# Substitutions in a minibinder against a mobile element protein from Bacilli

The target was a mobile element protein from Bacilli.

Target sequence: MIKQLTDQSGILLTDITYIPLNHTWCYLASVYNPVTRRVIAYQLNTQMTKELATNVITQVMAQAVKPQIIHSDMGSQYTSDLFKNTLSKYGIKHSYSRKGQPGDNARIESFHSILKREYVNFQDFKTIHEAIAGIDNYIRWYNSDRISLVA

Starting binder sequence: QRRSPNSPRGQELIRAFAKADKELKETGSEKARREAYRLLEQATKEGISAFDVAMGARELIAQQ

A model of the two together, with the target as the first chain:
Amino acid sequence: MIKQLTDQSGILLTDITYIPLNHTWCYLASVYNPVTRRVIAYQLNTQMTKELATNVITQVMAQAVKPQIIHSDMGSQYTSDLFKNTLSKYGIKHSYSRKGQPGDNARIESFHSILKREYVNFQDFKTIHEAIAGIDNYIRWYNSDRISLVA
Amino acid sequence: QRRSPNSPRGQELIRAFAKADKELKETGSEKARREAYRLLEQATKEGISAFDVAMGARELIAQQ
């Protein structure tokens, strides 16, 4: 057994993707553990705001999981004073993707792609509440039951 | 191209996945694990929601 399965204390990834909603979009913010391959926190909103980005960090901090580093892209929601001050308040270091760093964010991008391929692309969400309920059910399955080839 | 999990092919996938998943849970068989994973990938390839297949299988097992 590898002694340092370990970066539960290490790096979590965060990103926002769009979800179709009744002729427009809503936005899913996620926090993802690339080692355990678990979604740690998520939230949907009809607007892509700095509050959406920071609210999922607050959800992480309400759990027993205390990351050293949160990794994000350089979107305006992640370079905002609100996001930076939130991480600083919790003592979390901020890492962000730069041009030419394709591997660092790939695992949360893969999660968002899988969510779309396996579920969202087959839905016709009419309300934000439908999207929230459906994605909640998917993520519970993803975290608990979805079959993986890794033993 | 999108297909319903309630179609004859969707139901075939649901039954096959339920069987593989049950065998995996009962035996820990790596062969059953690979088959269950293959069936989710096959559903997606055929335009059937892999999540709907998994949920249908869970419901089917619960009725037994």

All structures and binding effects described here were predicted by computation, and none was measured.

## Round 1: G47N

G47N came out ahead of the starting binder in the prediction and became the working design. In this binder loop, glycine and asparagine both only grazed the target's Phe122, so the contacts did not explain the gain.

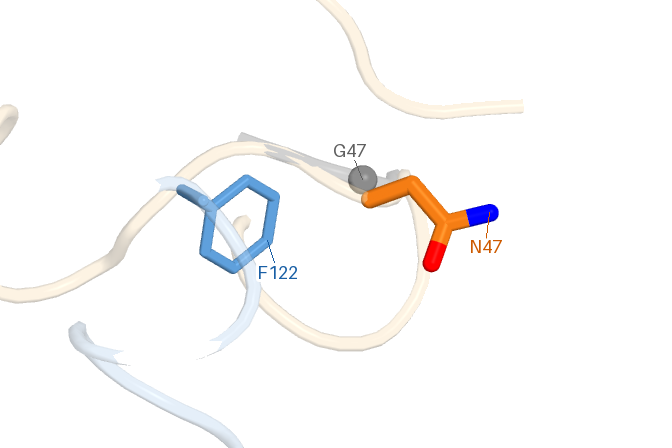
G47N beside target Phe122, with the old residue in gray, the new in orange and the target in blue. Only one of the repeated predictions is pictured each time, with dashes for its possible hydrogen bonds; some don't hold up in repeat predictions, and the text doesn't count them.

## Round 2: K31E

K31E made no appreciable difference to the prediction and was not kept. Neither lysine nor glutamate at this helix 2 position made steady contact with the target, which probably explained why reversing the charge mattered so little.

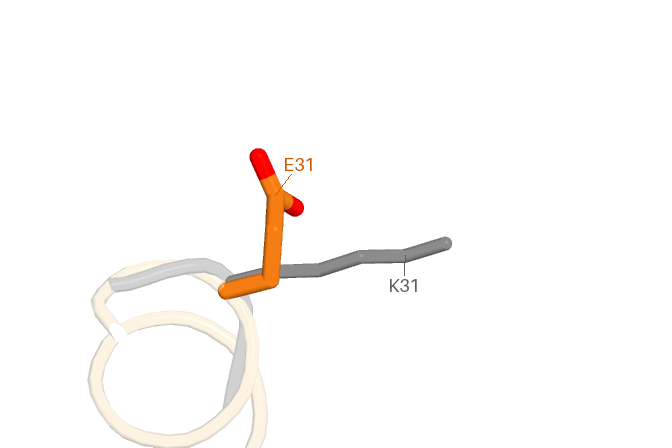
K31E, with no target residue near enough to draw.

## Round 3: I48R

I48R came out level in the prediction, so Ile48 stayed. Both the hydrophobic isoleucine and the charged arginine merely brushed the target's Phe122, suggesting that this loop side chain contributed little.

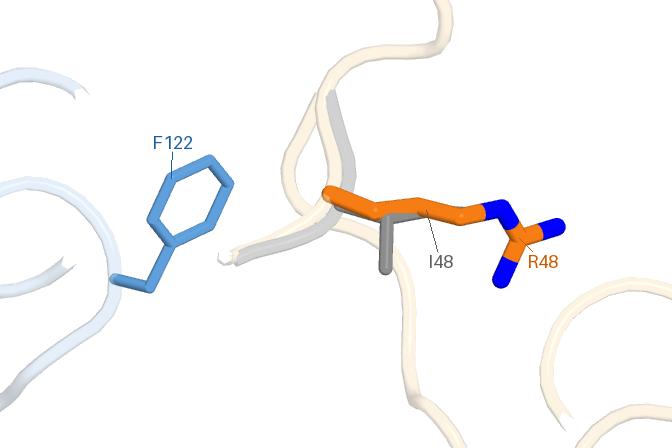
I48R beside target Phe122.

## Round 4: R58W

R58W was expected to hurt and was dropped. Arg58, in the binder's helix 3, had formed a salt bridge with the target's Asp145. Tryptophan, lacking a positive charge, could not replace that pairing and found no lasting contact of its own.

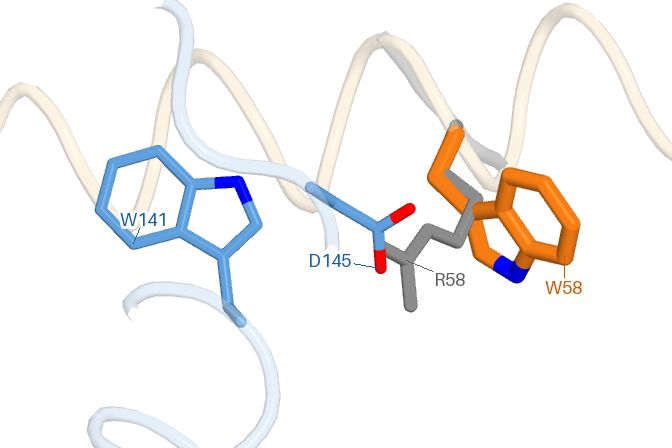
R58W with target Trp141 and Asp145.

## Round 5: M55F

M55F fell far behind in the prediction and was discarded. Met55 in helix 3 had rested against the target's Trp141, whereas phenylalanine made no steady contact. Both are hydrophobic, but a flexible methionine may have fitted where a rigid ring could not.

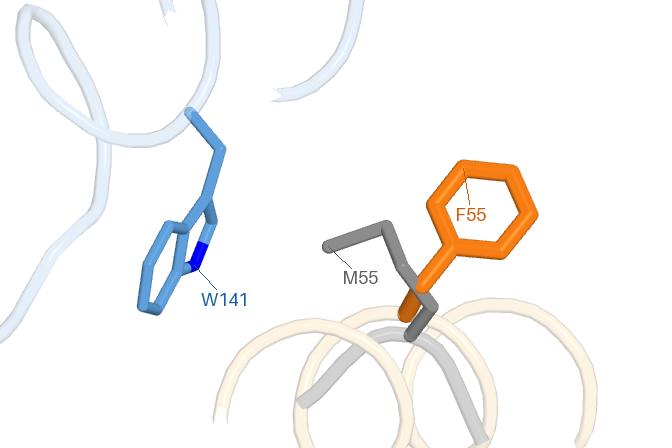
M55F beside target Trp141.

## Round 6: R2E

R2E was expected neither to help nor to hurt, and Arg2 remained. This loop arginine had hydrogen-bonded to the backbone of the target's Asn121 and leaned on Phe122. Glutamate lost both contacts, but the binder's Asn47 settled against Phe122, perhaps compensating.

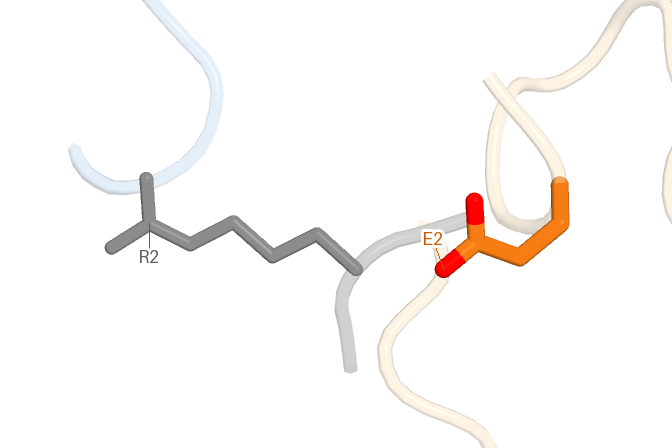
R2E, with the old binder laid onto the new pose and no target residue near enough to draw.

## Round 7: M55E

M55E came out behind in the prediction and was rejected. Contact with the target's Trp141 disappeared, as did the salt bridge from binder Arg58 to target Asp145. Both replacements for Met55 had given up Trp141, a likely shared cause, although the contacts did not explain why phenylalanine cost more.

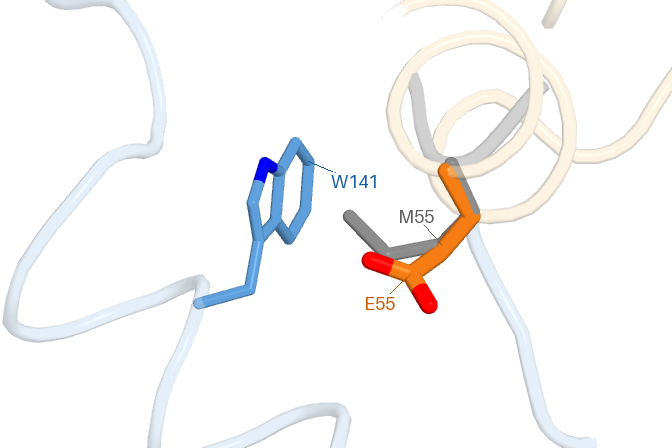
M55E beside target Trp141.

## Round 8: S49D

S49D was expected to hurt badly and was not kept. Ser49, in the loop before helix 3, had hydrogen-bonded to the backbone of the target's Glu118 and lain against Phe122. With aspartate, the binder could not be placed reliably. A small hydroxyl-bearing side chain may have been needed so close to the target backbone.

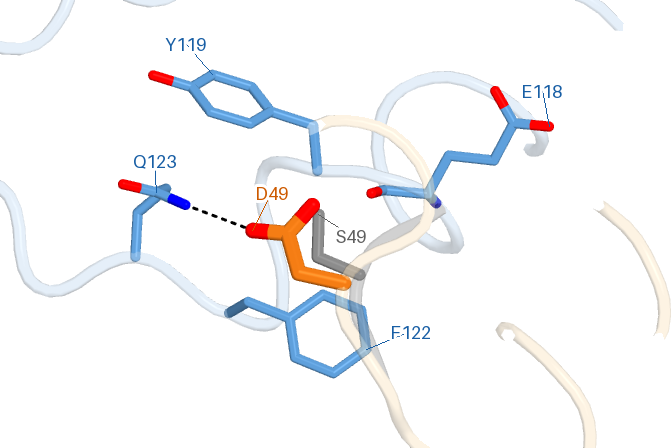
S49D with target Glu118, Tyr119, Phe122 and Gln123.

## Round 9: A50F

The prediction put A50F far behind, so Ala50 stayed. At the start of helix 3, alanine had nestled against the target's Glu118, their backbones joined by a hydrogen bond. Phenylalanine touched target Glu118, Trp141 and Arg146, and binder Arg33 reached target Leu149. However, the backbone bond vanished and binder Leu40 lost Trp141, suggesting that the ring disrupted a close fit.

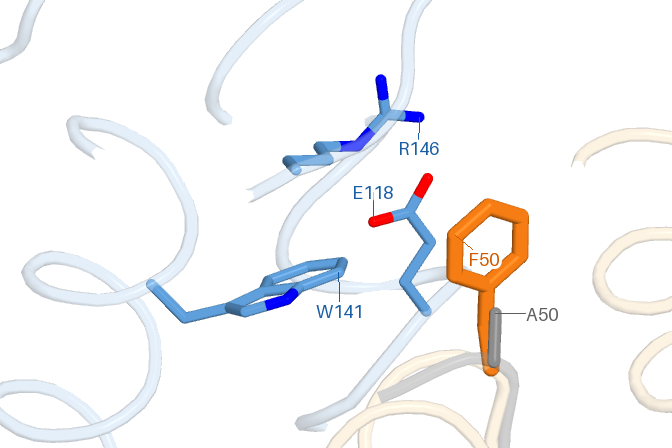
A50F with target Glu118, Trp141 and Arg146.

## Round 10: L24F

L24F was expected to help, and it joined G47N in the working design. Leucine in helix 1 had scarcely reached the target's Ile147, while the larger phenylalanine packed against it as binder Phe17 lost that contact.

The binder's Lys25 also gained a hydrogen bond to the backbone of target Asp145, and binder Arg33 both touched target Leu149 and bonded to its backbone. The ring plausibly improved the fit along this whole stretch.

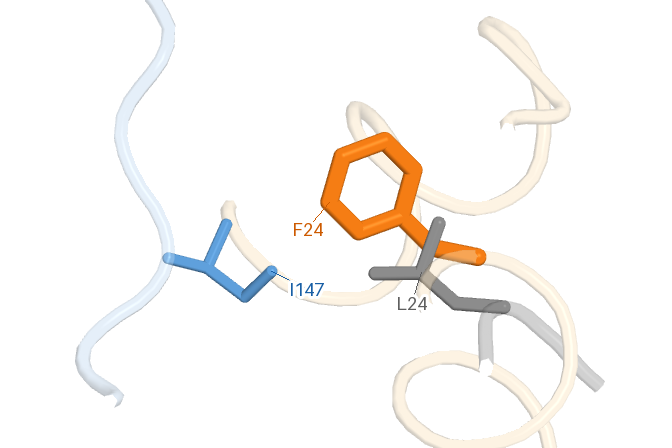
L24F beside target Ile147.

## Round 11: R2Q

R2Q left the prediction essentially unchanged and was not adopted. Glutamine preserved arginine's hydrogen bond to the backbone of target Asn121 and its contact with Phe122. Together with R2E, this suggested that a positive charge was unnecessary here.

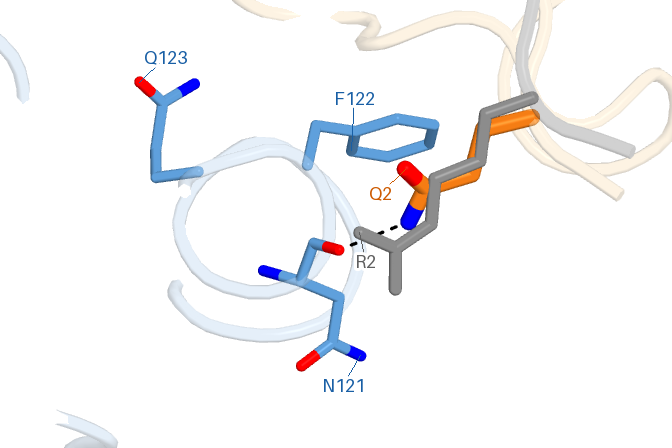
R2Q with target Asn121, Phe122 and Gln123.

## Round 12: R33Y

With R33Y, the binder came out behind in the prediction, and Arg33 was retained. This helix 2 arginine had hydrogen-bonded to the backbones of the target's Ser148 and Leu149. Tyrosine lay against both and against Ile147 but made neither bond, while binder Tyr37 lost its contacts with Ser148 and Leu149. The new packing apparently could not repay those losses.

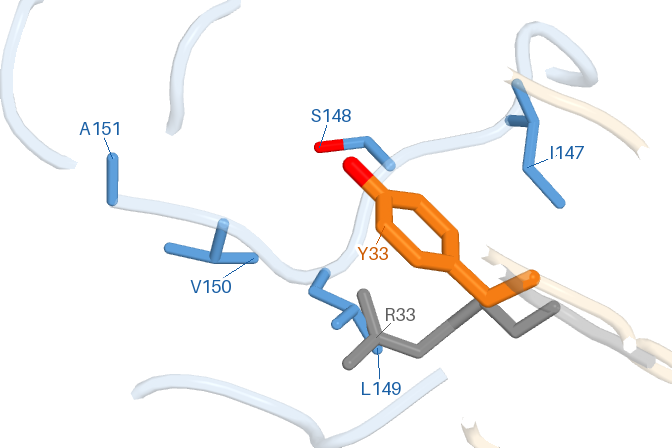
R33Y with target residues Ile147 through Ala151.

## Round 13: F51M

F51M was expected to hurt greatly and was set aside. Phe51 in helix 3 had sat among the target's Tyr119, Asn137, Tyr138 and Trp141, with a backbone-to-backbone hydrogen bond to Glu118. Methionine kept all these partners but may have filled the largely aromatic pocket less well than a flat ring.

Elsewhere, binder Phe24 moved from target Ile147 to Ser148 and Leu149, and binder Phe17 reached Leu149. The binder's Lys25 and Arg33 lost their bonds to the target backbone at Asp145 and Ser148, respectively.

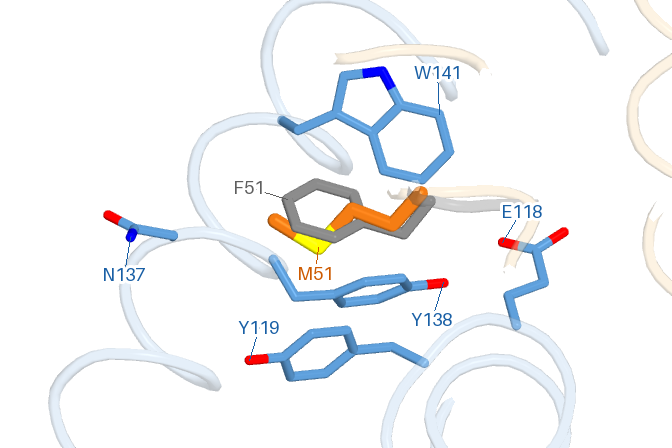
F51M with target Glu118, Tyr119, Asn137, Tyr138 and Trp141.

## Round 14: T44E

T44E came out far behind in the prediction and was dropped. Threonine in helix 2 had only skimmed the target's Arg117 and Glu118. Glutamate packed against Arg117 and formed a salt bridge with it, but also brought its negative charge close to Glu118. That repulsion may have outweighed the attraction.

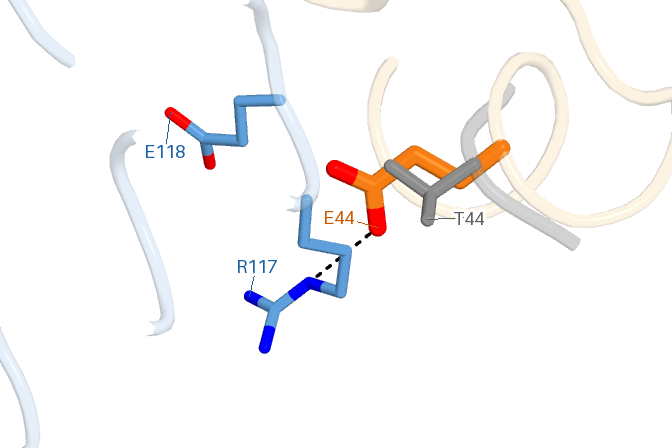
T44E with target Arg117 and Glu118.

## Round 15: F51K

F51K was expected to hurt severely, so Phe51 stayed. Lysine kept the same target neighbors and backbone bond and added a hydrogen bond to target Asn137, while distant contacts shifted as with F51M. Both variants lacked the aromatic ring, the likeliest common problem, and burying a charge probably carried its own cost.

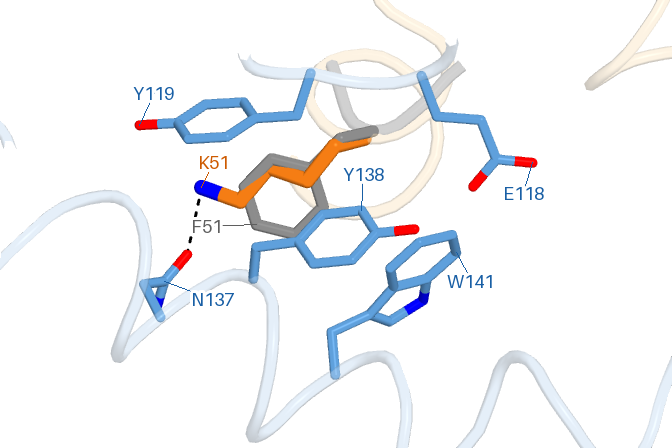
F51K with target Glu118, Tyr119, Asn137, Tyr138 and Trp141.

## Round 16: A36S

A36S came out ahead in the prediction and was carried forward with G47N/L24F. Alanine in helix 2 had touched the target's Ile147, whereas serine touched Leu149. Binder Phe17 also gained Leu149, and binder Phe24 exchanged Ile147 for Ser148 and Leu149. The bonds from binder Lys25 and Arg33 to the backbones of target Asp145 and Ser148 were lost.

The slightly larger, more polar serine may have suited this arrangement of the target's tail. Much the same shift had accompanied both Phe51 substitutions, however, so it was no guarantee of improvement.

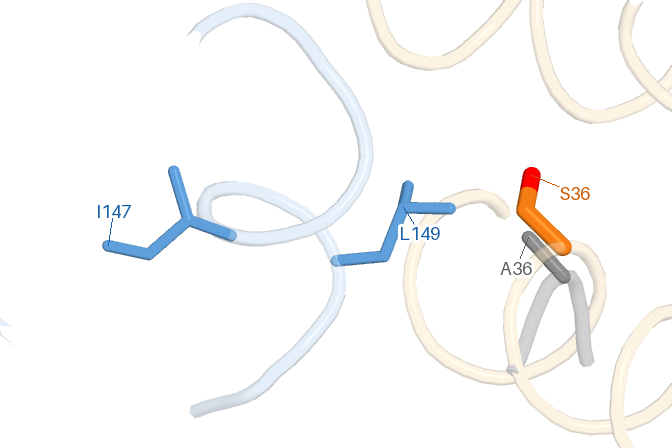
A36S with target Ile147 and Leu149.

## Round 17: S49W

The prediction left S49W far behind the working design, and it was rejected. Serine had engaged the target's Glu118 backbone and Phe122, but tryptophan yielded no dependable placement from which to read contacts. A charged and a bulky replacement had now both fared poorly, consistent with a need for serine's small size and hydroxyl.

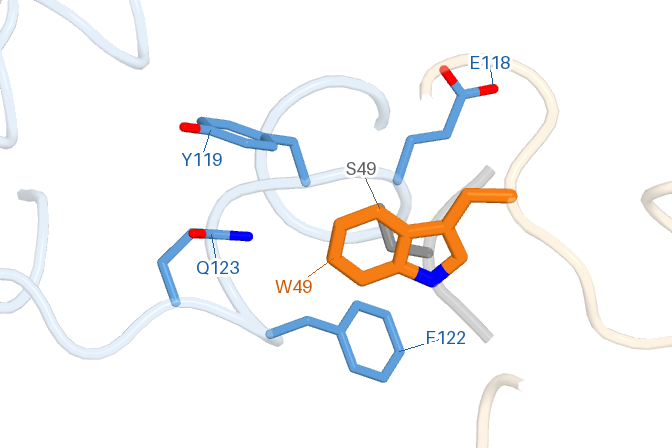
S49W with target Glu118, Tyr119, Phe122 and Gln123.

## Round 18: K25R

K25R came out about even in the prediction and was not kept. In the working design, Lys25 in helix 1 now formed a salt bridge with the target's Asp145. Arginine instead hydrogen-bonded to that residue's backbone and to target Ser148, apparently a fair trade.

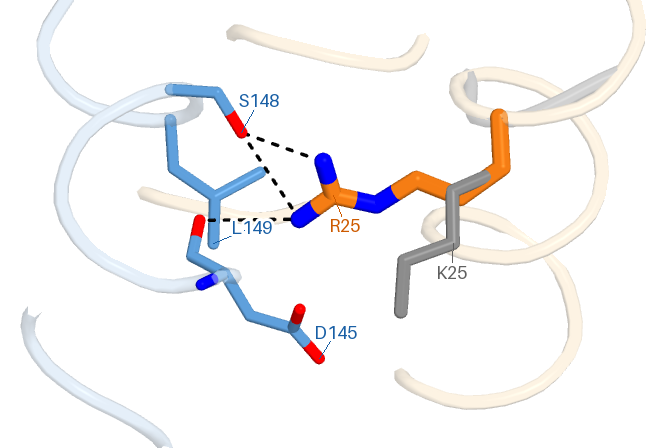
K25R with target Asp145, Ser148 and Leu149.

## Round 19: D52E

D52E was expected to make little difference, so Asp52 remained. Aspartate in helix 3 had hardly reached the target's Gln123, while the longer glutamate hydrogen-bonded to it. Such a bond may gain little when it only replaces bonds to water.

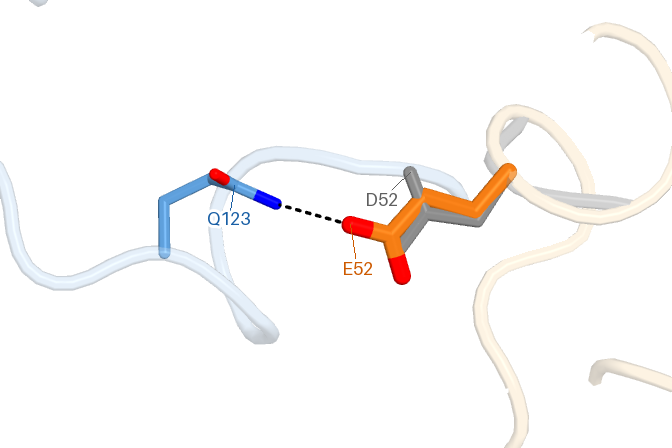
D52E beside target Gln123.

## The resulting design: L24F/A36S/G47N

The best design overall carried L24F/A36S/G47N. It came out far ahead of the starting binder in the prediction, and its interface was modelled with confidence.

Final binder sequence: QRRSPNSPRGQELIRAFAKADKEFKETGSEKARRESYRLLEQATKENISAFDVAMGARELIAQQ

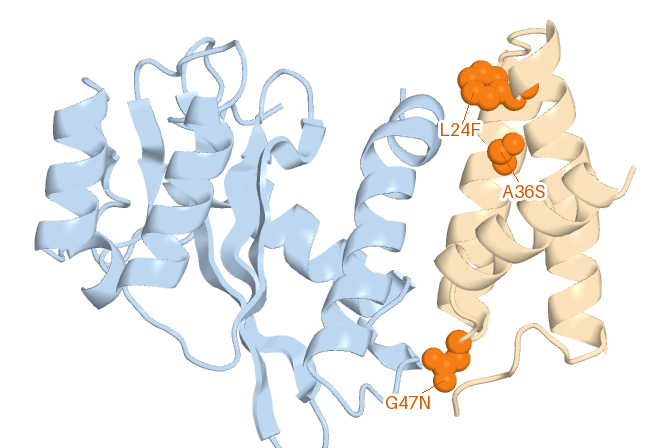
The whole final complex, with the target in pale blue, the binder in pale orange and the L24F/A36S/G47N side chains as orange spheres.

## What this target wants from a binder

At the core, the predictions favored an aromatic ring at binder position 51, set among the target's Tyr119, Asn137, Tyr138 and Trp141. Beside it, they favored the small Ser49 and Ala50, both hydrogen-bonded to the backbone of target Glu118. The binder's Leu40, Ala54 and flexible Met55 covered target Trp141, while its positive Arg58 paired with target Asp145.

Along the target's tail, the predictions favored the binder's large Phe24 and small Ser36 around target Leu149, joined by binder Phe17 and Tyr37, with arginine at binder position 33 bonding to the target backbone. They also preferred asparagine to glycine at binder position 47, for unclear reasons, and tolerated the substitutions tried at positions 2, 25, 31, 48 and 52.

They argued against bulk at binder positions 49 and 50, negative charge at 44, 49 and 55, aromatic replacements at 33, 55 and 58, and removal of the ring at 51. Added contacts did not rescue designs that disturbed the core or brought like charges together.